Interviewer: A phenylalanine stands out on one of the target's helices, with binder side chains gathered around its ring. The target is a putative nucleic acid-binding protein from Pseudomonadota, possibly just one domain of it.

Its sequence is: MGLNSIAPRPRVYFDACIEIHYVERNPARYQNLRARMFPTEGARPQIAFSELVRLECRVGPLRRQDPALLARFDDFFALANAVKVEIDRRVFELATDLRATHRLKTPDALHLAAAITGSCDDFWTTDDRLQRAAENHLDITIF

The starting design, a 63-residue minibinder, is: MSERRRRRRRELEEAFEEFQRALREFFSLYESGSLSDEDLDEFWSELDRVFERAIRSLEELRQ

In silico complex, binder last:
Amino acid sequence: MGLNSIAPRPRVYFDACIEIHYVERNPARYQNLRARMFPTEGARPQIAFSELVRLECRVGPLRRQDPALLARFDDFFALANAVKVEIDRRVFELATDLRATHRLKTPDALHLAAAITGSCDDFWTTDDRLQRAAENHLDITIF
Amino acid sequence: MSERRRRRRRELEEAFEEFQRALREFFSLYESGSLSDEDLDEFWSELDRVFERAIRSLEELRQ
């Protein structure tokens, strides 16, 4: 019986920084990210992202006029099993509440709200200031 | 529901419409191929103003 066929796949929302570090292979974080994406035991995560994360990730490659890097981001976002999380009224209302309650910066509140409303199990970020805001909603992994 | 509470709900609805408009405009700039770091910063600043308005209205509805 295959290990990955038994356990449910955790749905993991990537904030834009995580996406950038993974695709660009940031030397400080890439190996840890890769190990978590391809664990030796348990299910591989199902990646979730919003269209906003996708666009945020493309700003740098476009500014640098780097079409090869842009294609690498496009390939990553085309992964067959990735989940696109909608940015809708529920996300807006929750982000408003999270921002008010936890004094989050607007990008943080919006992405965390998207992860929660998208039924994600885990939120991957490099920002440890989000720990308290994620509490009681979903798990959070700080890289 | 009082007239003050109905006004606050309309303000929240207007804030959401502004939120959606800001997203569409940002996606349109992106599709034009000329999105810059400054455009991204302006987008987040606009959203920040929208959320500030929504927060005020939301807090008053919950009183």

How do they fit together?

Designer: The binder lays two helices across that ring, the target's Phe92, and a neighboring hydrophobic stretch around the target's Leu52, Leu55 and Val59. Every structure and verdict here comes from computation, with no affinity measured. Mutations are always in the binder, and each variant is compared with the parent sequence, the best design up to that point.

Interviewer: Glu52, on the binder's second helix, forms a salt bridge with the target's Arg99. Could arginine in place of Glu52 boost binding?

Designer: No, predicted binding stays level. Two positive charges now sit close together, and the binder's Trp44 gains a hydrogen bond to the target's Glu56. The original bridge seems dispensable.

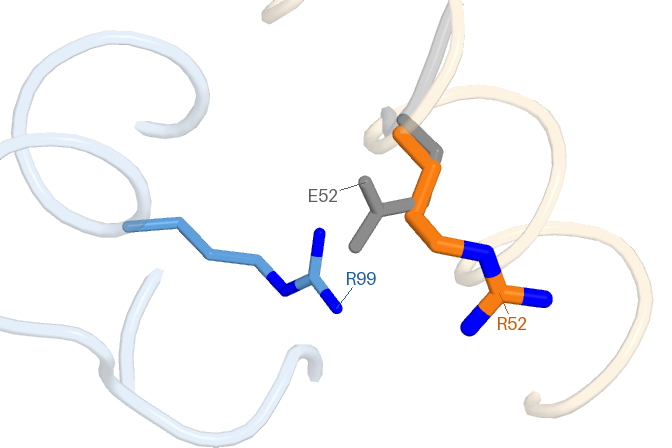
Arginine in place of Glu52 near Arg99, with the old side chain gray, the new one orange and target residues blue. These views use one predicted model apiece and draw its polar contacts as dashes; some don't hold up in repeat predictions, and the text doesn't count them.

Interviewer: Further along that helix, Glu59 grazes the target's Ala100. What happens with arginine in place of Glu59?

Designer: Predicted binding stays put. Arginine also just brushes Ala100, so charge probably matters little this far out.

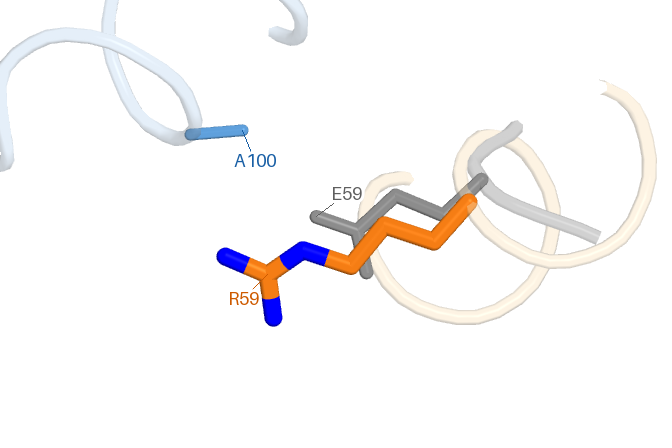
Arginine in place of Glu59, beside the target's Ala100.

Interviewer: Asp48 makes a salt bridge with the target's Arg99 and a hydrogen bond with its Thr106. Is a variant with tyrosine in place of Asp48 a poorer binder?

Designer: Yes, a far poorer one in the prediction, with no reliable placement on the target. A small carboxylate can serve both partners, whereas a bulky, uncharged ring presumably neither fits nor pairs.

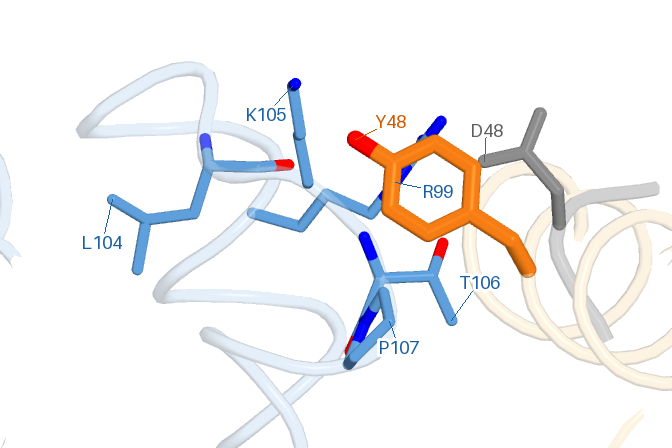
Tyrosine in place of Asp48, overlaid on the parent's pose near the target's Arg99 and Thr106.

Interviewer: Would asparagine in place of Glu52, that other partner of the target's Arg99, tighten or loosen the grip?

Designer: Neither, the model suggests. A hydrogen bond to Arg99 replaces the salt bridge, and a neutral amide appears to suffice.

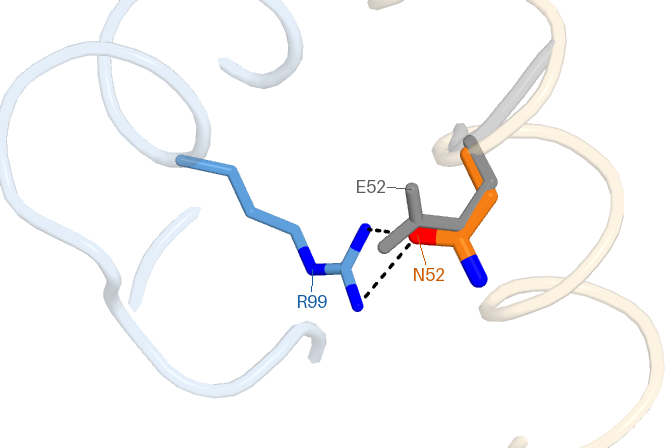
Asparagine in place of Glu52, with the target's Arg99.

Interviewer: Phe51, on the second helix, nestles among the target's Phe92, Ala95, Thr96, Arg99 and Thr106. Could arginine in place of Phe51 strengthen binding?

Designer: No, predicted binding falls sharply, and no trustworthy complex emerges. The likely cost is losing a well-packed ring while pushing a positive charge into a pocket beside Arg99.

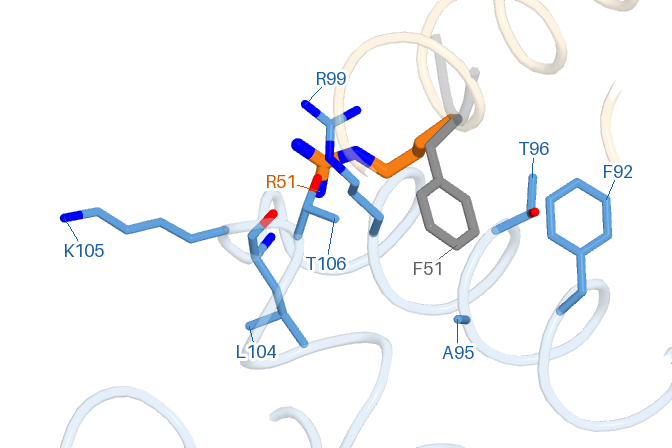
Arginine in place of Phe51, overlaid on the parent's pose among the target's Phe92, Ala95, Thr96, Arg99 and Thr106.

Interviewer: Suppose glutamine goes in place of Glu52, which pairs with the target's Arg99. What happens to binding?

Designer: It is expected to hold steady. Glutamine hardly reaches Arg99, further evidence that this contact contributes little.

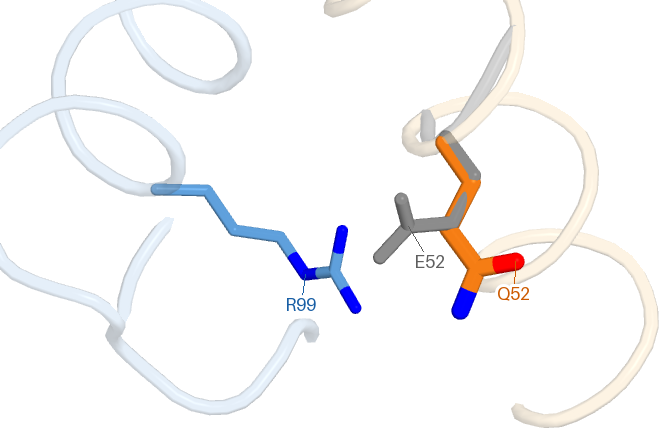
Glutamine in place of Glu52, near the target's Arg99.

Interviewer: Trp44, also on the second helix, rests against the target's Leu52, Glu56, Thr106, Pro107 and Leu110. Does glutamine in place of Trp44 make a poorer binder?

Designer: Yes, much poorer, as modelled. Glutamine keeps no lasting contact. The binder's Phe51 picks up the target's Leu110, but Phe26 and Phe43 lose the target's Leu52, and Leu35 loses its Val59. The broad indole seems to seat its neighbors too.

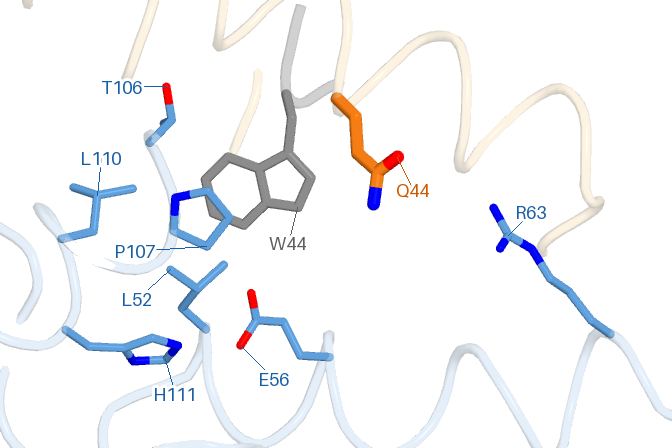
Glutamine in place of Trp44, with the target's Leu52, Glu56, Thr106, Pro107 and Leu110.

Interviewer: Ile55 leans on the target's Arg99 and Ala100. Would valine in place of Ile55 tighten or loosen the grip?

Designer: Tighten it, by the prediction, so this becomes the parent sequence. Valine keeps both contacts and adds the target's Thr96, although the binder's Ala54 leaves Phe92. One carbon fewer may let the second helix settle more snugly here.

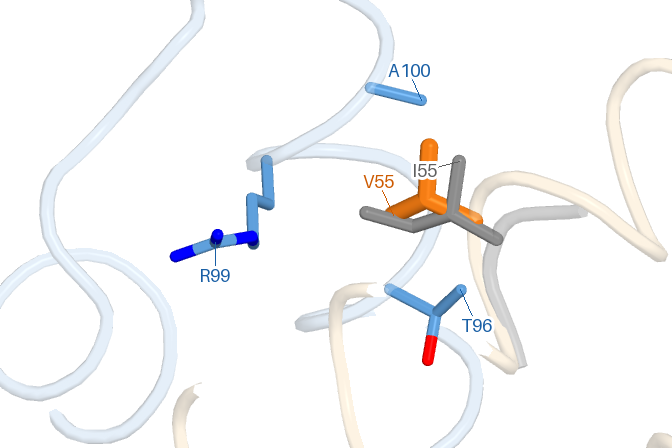
Valine in place of Ile55, against the target's Thr96, Arg99 and Ala100.

Interviewer: In this parent, Leu40 only skims the target's Glu56 and Val59. Could histidine in place of Leu40 improve binding?

Designer: No, computed binding is about the same. Histidine skims the same pair, probably too lightly for its polarity to matter.

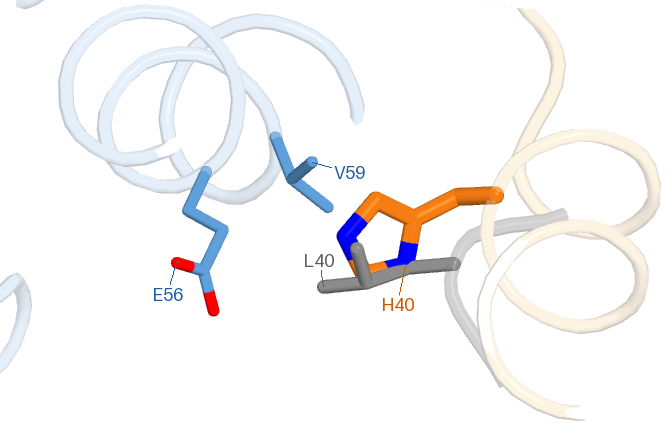
Histidine in place of Leu40, near the target's Glu56 and Val59.

Interviewer: Take proline in place of Leu35, tyrosine in place of Leu47 and methionine in place of Glu59. Leu35, in the loop, contacts the target's Val59. Leu47 grazes its Thr106 and Leu110, and Glu59 its Ala100. What happens to binding?

Designer: It drops steeply in the prediction, and the binder finds no convincing position. Proline might distort the loop, or tyrosine might crowd the interface, but the mutations can't be judged separately.

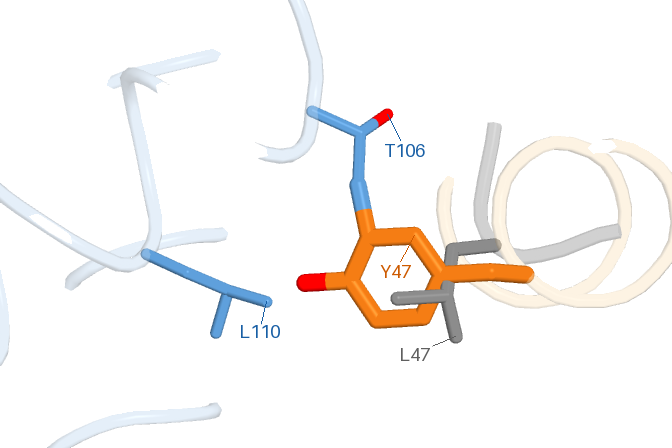
Tyrosine in place of Leu47, near the target's Thr106 and Leu110.

Interviewer: Leu58, near the end of the second helix, lies against the target's Thr96 and Asp97. Is isoleucine in place of Leu58 a step down?

Designer: Yes, it is predicted to bind less well. Isoleucine keeps Thr96 but loses Asp97, perhaps because branching closer to the backbone shortens its reach.

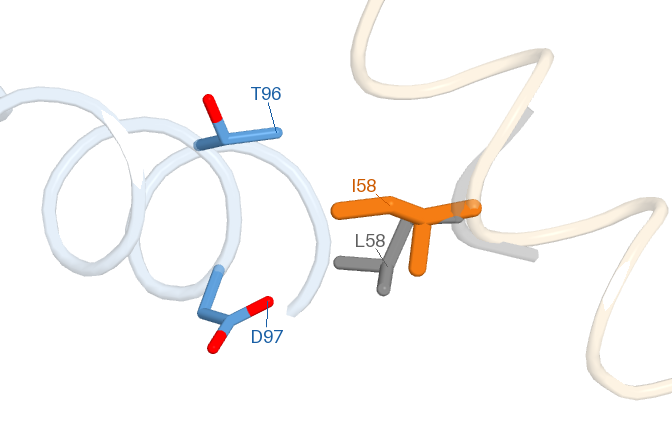
Isoleucine in place of Leu58, with the target's Thr96 and Asp97.

Interviewer: Would tyrosine in place of Leu35, the loop residue on the target's Val59, tighten or loosen the grip?

Designer: Neither, in the model, so the parent stays. Tyrosine covers the target's Leu55, Val59 and Leu62 and hydrogen-bonds to the Leu55 backbone, while the binder's Asp37 also reaches Val59. The contacts don't explain why nothing is gained.

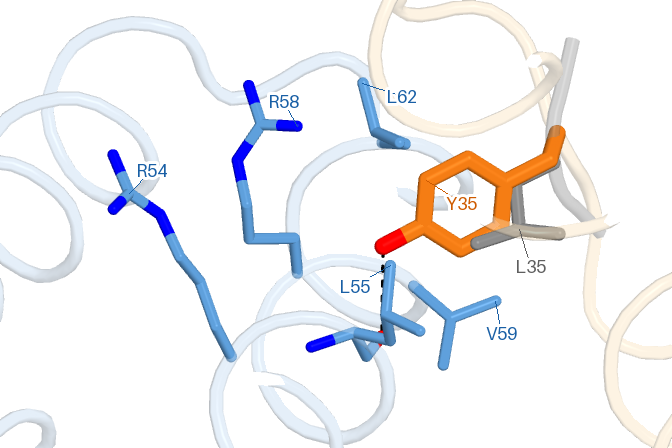
Tyrosine in place of Leu35, among the target's Leu55, Val59 and Leu62.

Interviewer: Phe27, on the first helix, meets the target's Glu51 and Leu55. Val50 touches the target's Phe92, and Glu52 pairs with its Arg99. Could methionine in place of Phe27, phenylalanine in place of Val50 and glutamine in place of Glu52 boost binding?

Designer: No, they are predicted to weaken it greatly. Methionine and glutamine only brush the old partners, and the new phenylalanine has no stable contact, though the binder's Leu47 gains the target's Thr106. Glutamine alone was tolerated earlier, so suspicion falls on the other two mutations.

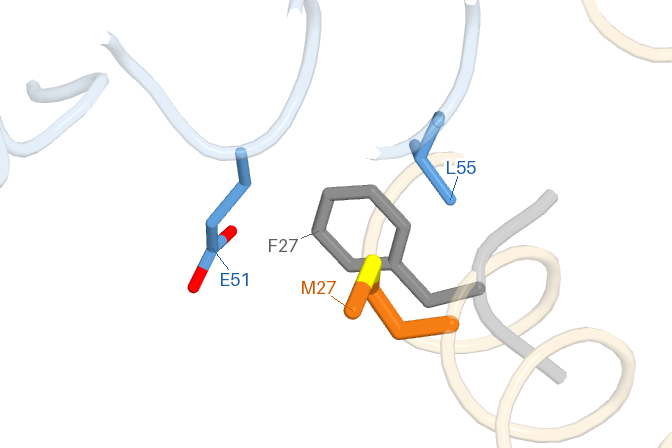
Methionine in place of Phe27, near the target's Glu51 and Leu55.

Interviewer: Phe16, on the first helix, lies over the target's Asp88, Arg89 and Phe92. What does tyrosine in place of Phe16 do?

Designer: Predicted binding is essentially unchanged. The ring keeps all three contacts and its hydroxyl bonds to the Arg89 backbone, possibly just replacing a bond to water.

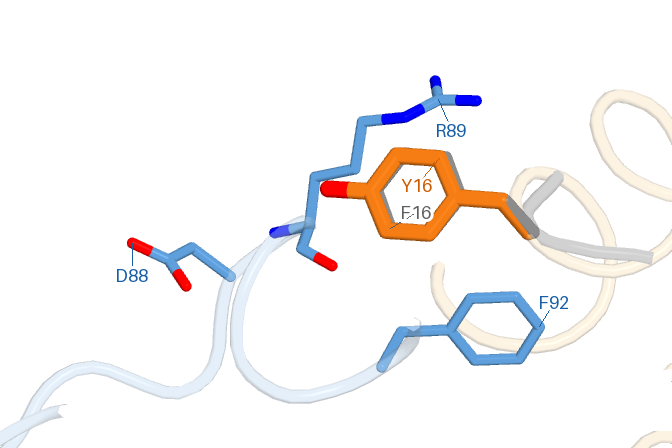
Tyrosine in place of Phe16, with the target's Asp88, Arg89 and Phe92.

Interviewer: Arg62, at the tip of the second helix, forms a salt bridge with the target's Asp97. Is the variant with tyrosine in place of Arg62 a poorer binder?

Designer: Yes, poorer by the computation. Tyrosine holds on to nothing, and the binder's Leu58 slips off the target's Thr96. The charge pair may pin down this end of the helix.

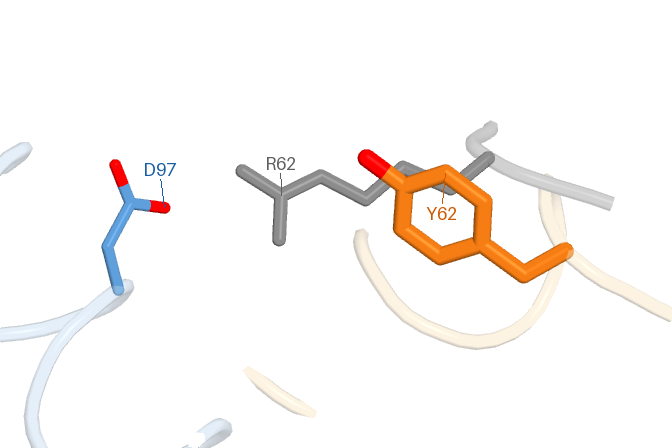
Tyrosine in place of Arg62, near the target's Asp97.

Interviewer: Consider tyrosine in place of Leu35, tyrosine in place of Phe51 and serine in place of Glu52. The old residues contact the target's Val59, the pocket beside its Phe92, and its Arg99, respectively. Tighter or looser?

Designer: Much looser, the model says. Tyr35 repeats its earlier contacts, and Ser52 hydrogen-bonds to Arg99. Tyr51 keeps the pocket, adds the target's Leu110 and bonds to the Phe92 backbone. Since Tyr35 alone is neutral and position 52 has been tolerant, I suspect the cost of burying Tyr51's hydroxyl, but no variant isolates it.

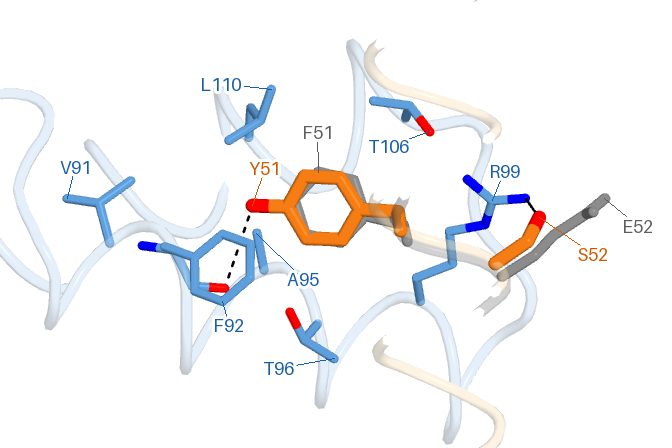
Tyrosine in place of Phe51 and serine in place of Glu52, with the target's Phe92, Thr96, Arg99 and Leu110.

Interviewer: Phe16 covers the target's Asp88, Arg89 and Phe92, Leu35 touches its Val59, and Asp37 makes a salt bridge with its Arg63. Could leucine in place of Phe16, phenylalanine in place of Leu35 and asparagine in place of Asp37 raise affinity?

Designer: No, predicted affinity is far lower. Leu16 trades the target's Asp88 for Glu93, Phe35 trades Val59 for Leu62, and Asn37 touches Arg63 without the charge pair. Losing the ring at 16 may matter, though any of these could contribute.

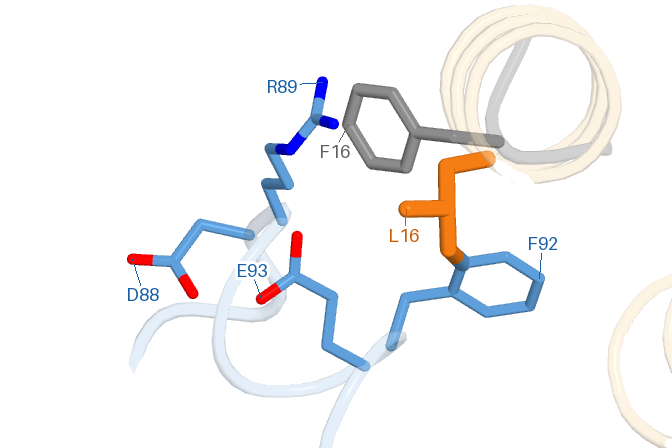
Leucine in place of Phe16, with the target's Asp88, Arg89, Phe92 and Glu93.

Interviewer: Now take alanine in place of Tyr30, tyrosine in place of Leu35 and proline in place of Asp37. Tyr30, on the first helix, hydrogen-bonds to the target's Arg54 and Arg58 and lies against its Leu55 and Arg58. Leu35 touches the target's Val59, and Asp37 pairs with its Arg63. What happens to binding?

Designer: Predicted binding increases, and this becomes the parent sequence. Ala30 keeps only Leu55. Tyr35 again spans Leu55, Val59 and Leu62 with its backbone hydrogen bond, and Pro37 rests on Val59 and Arg63. The binder's Leu40 gains the target's Glu56 as Trp44 loses it, and Ala54 regains Phe92. Alanine may make room for Tyr35, and proline may steady the start of the second helix, but the credit belongs to the combination.

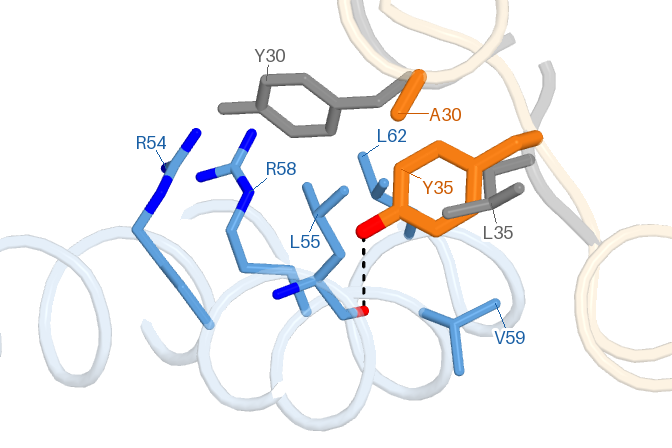
Tyrosine in place of Leu35 and alanine in place of Tyr30, with the target's Arg54, Leu55, Arg58, Val59 and Leu62.

Interviewer: Which design comes out best overall?

Designer: That last one, carrying Ala30, Tyr35, Pro37 and Val55. It is predicted to bind far better than the starting design, with a confidently modelled interface.

Its sequence is: MSERRRRRRRELEEAFEEFQRALREFFSLAESGSYSPEDLDEFWSELDRVFERAVRSLEELRQ

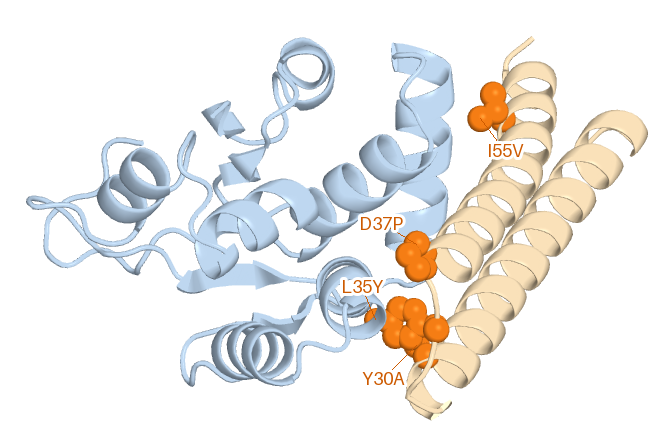
The final complex, with the target pale blue, the binder pale orange and side chains that differ from the start as orange spheres.

Interviewer: So what does this target want from a binder?

Designer: The predictions favor large hydrophobic rings at the center: Trp44 across the target's Leu52, Pro107 and Leu110, and Phe51 beside its Phe92. Either phenylalanine or tyrosine serves at binder position 16. Two charge pairs appear valuable, Asp48 with the target's Arg99 and Arg62 with its Asp97. Between them, valine beats isoleucine at 55, and leucine beats isoleucine at 58. Around the loop, the favored arrangement is Ala30, Tyr35 and Pro37 together, over the target's Leu55 and Val59.

Binder positions 40, 52 and 59 tolerate the single mutations tried. The predictions argue against glutamine at 44, arginine at 51 and tyrosine at 48 or 62, and against assuming that an extra hydrogen bond means a better design.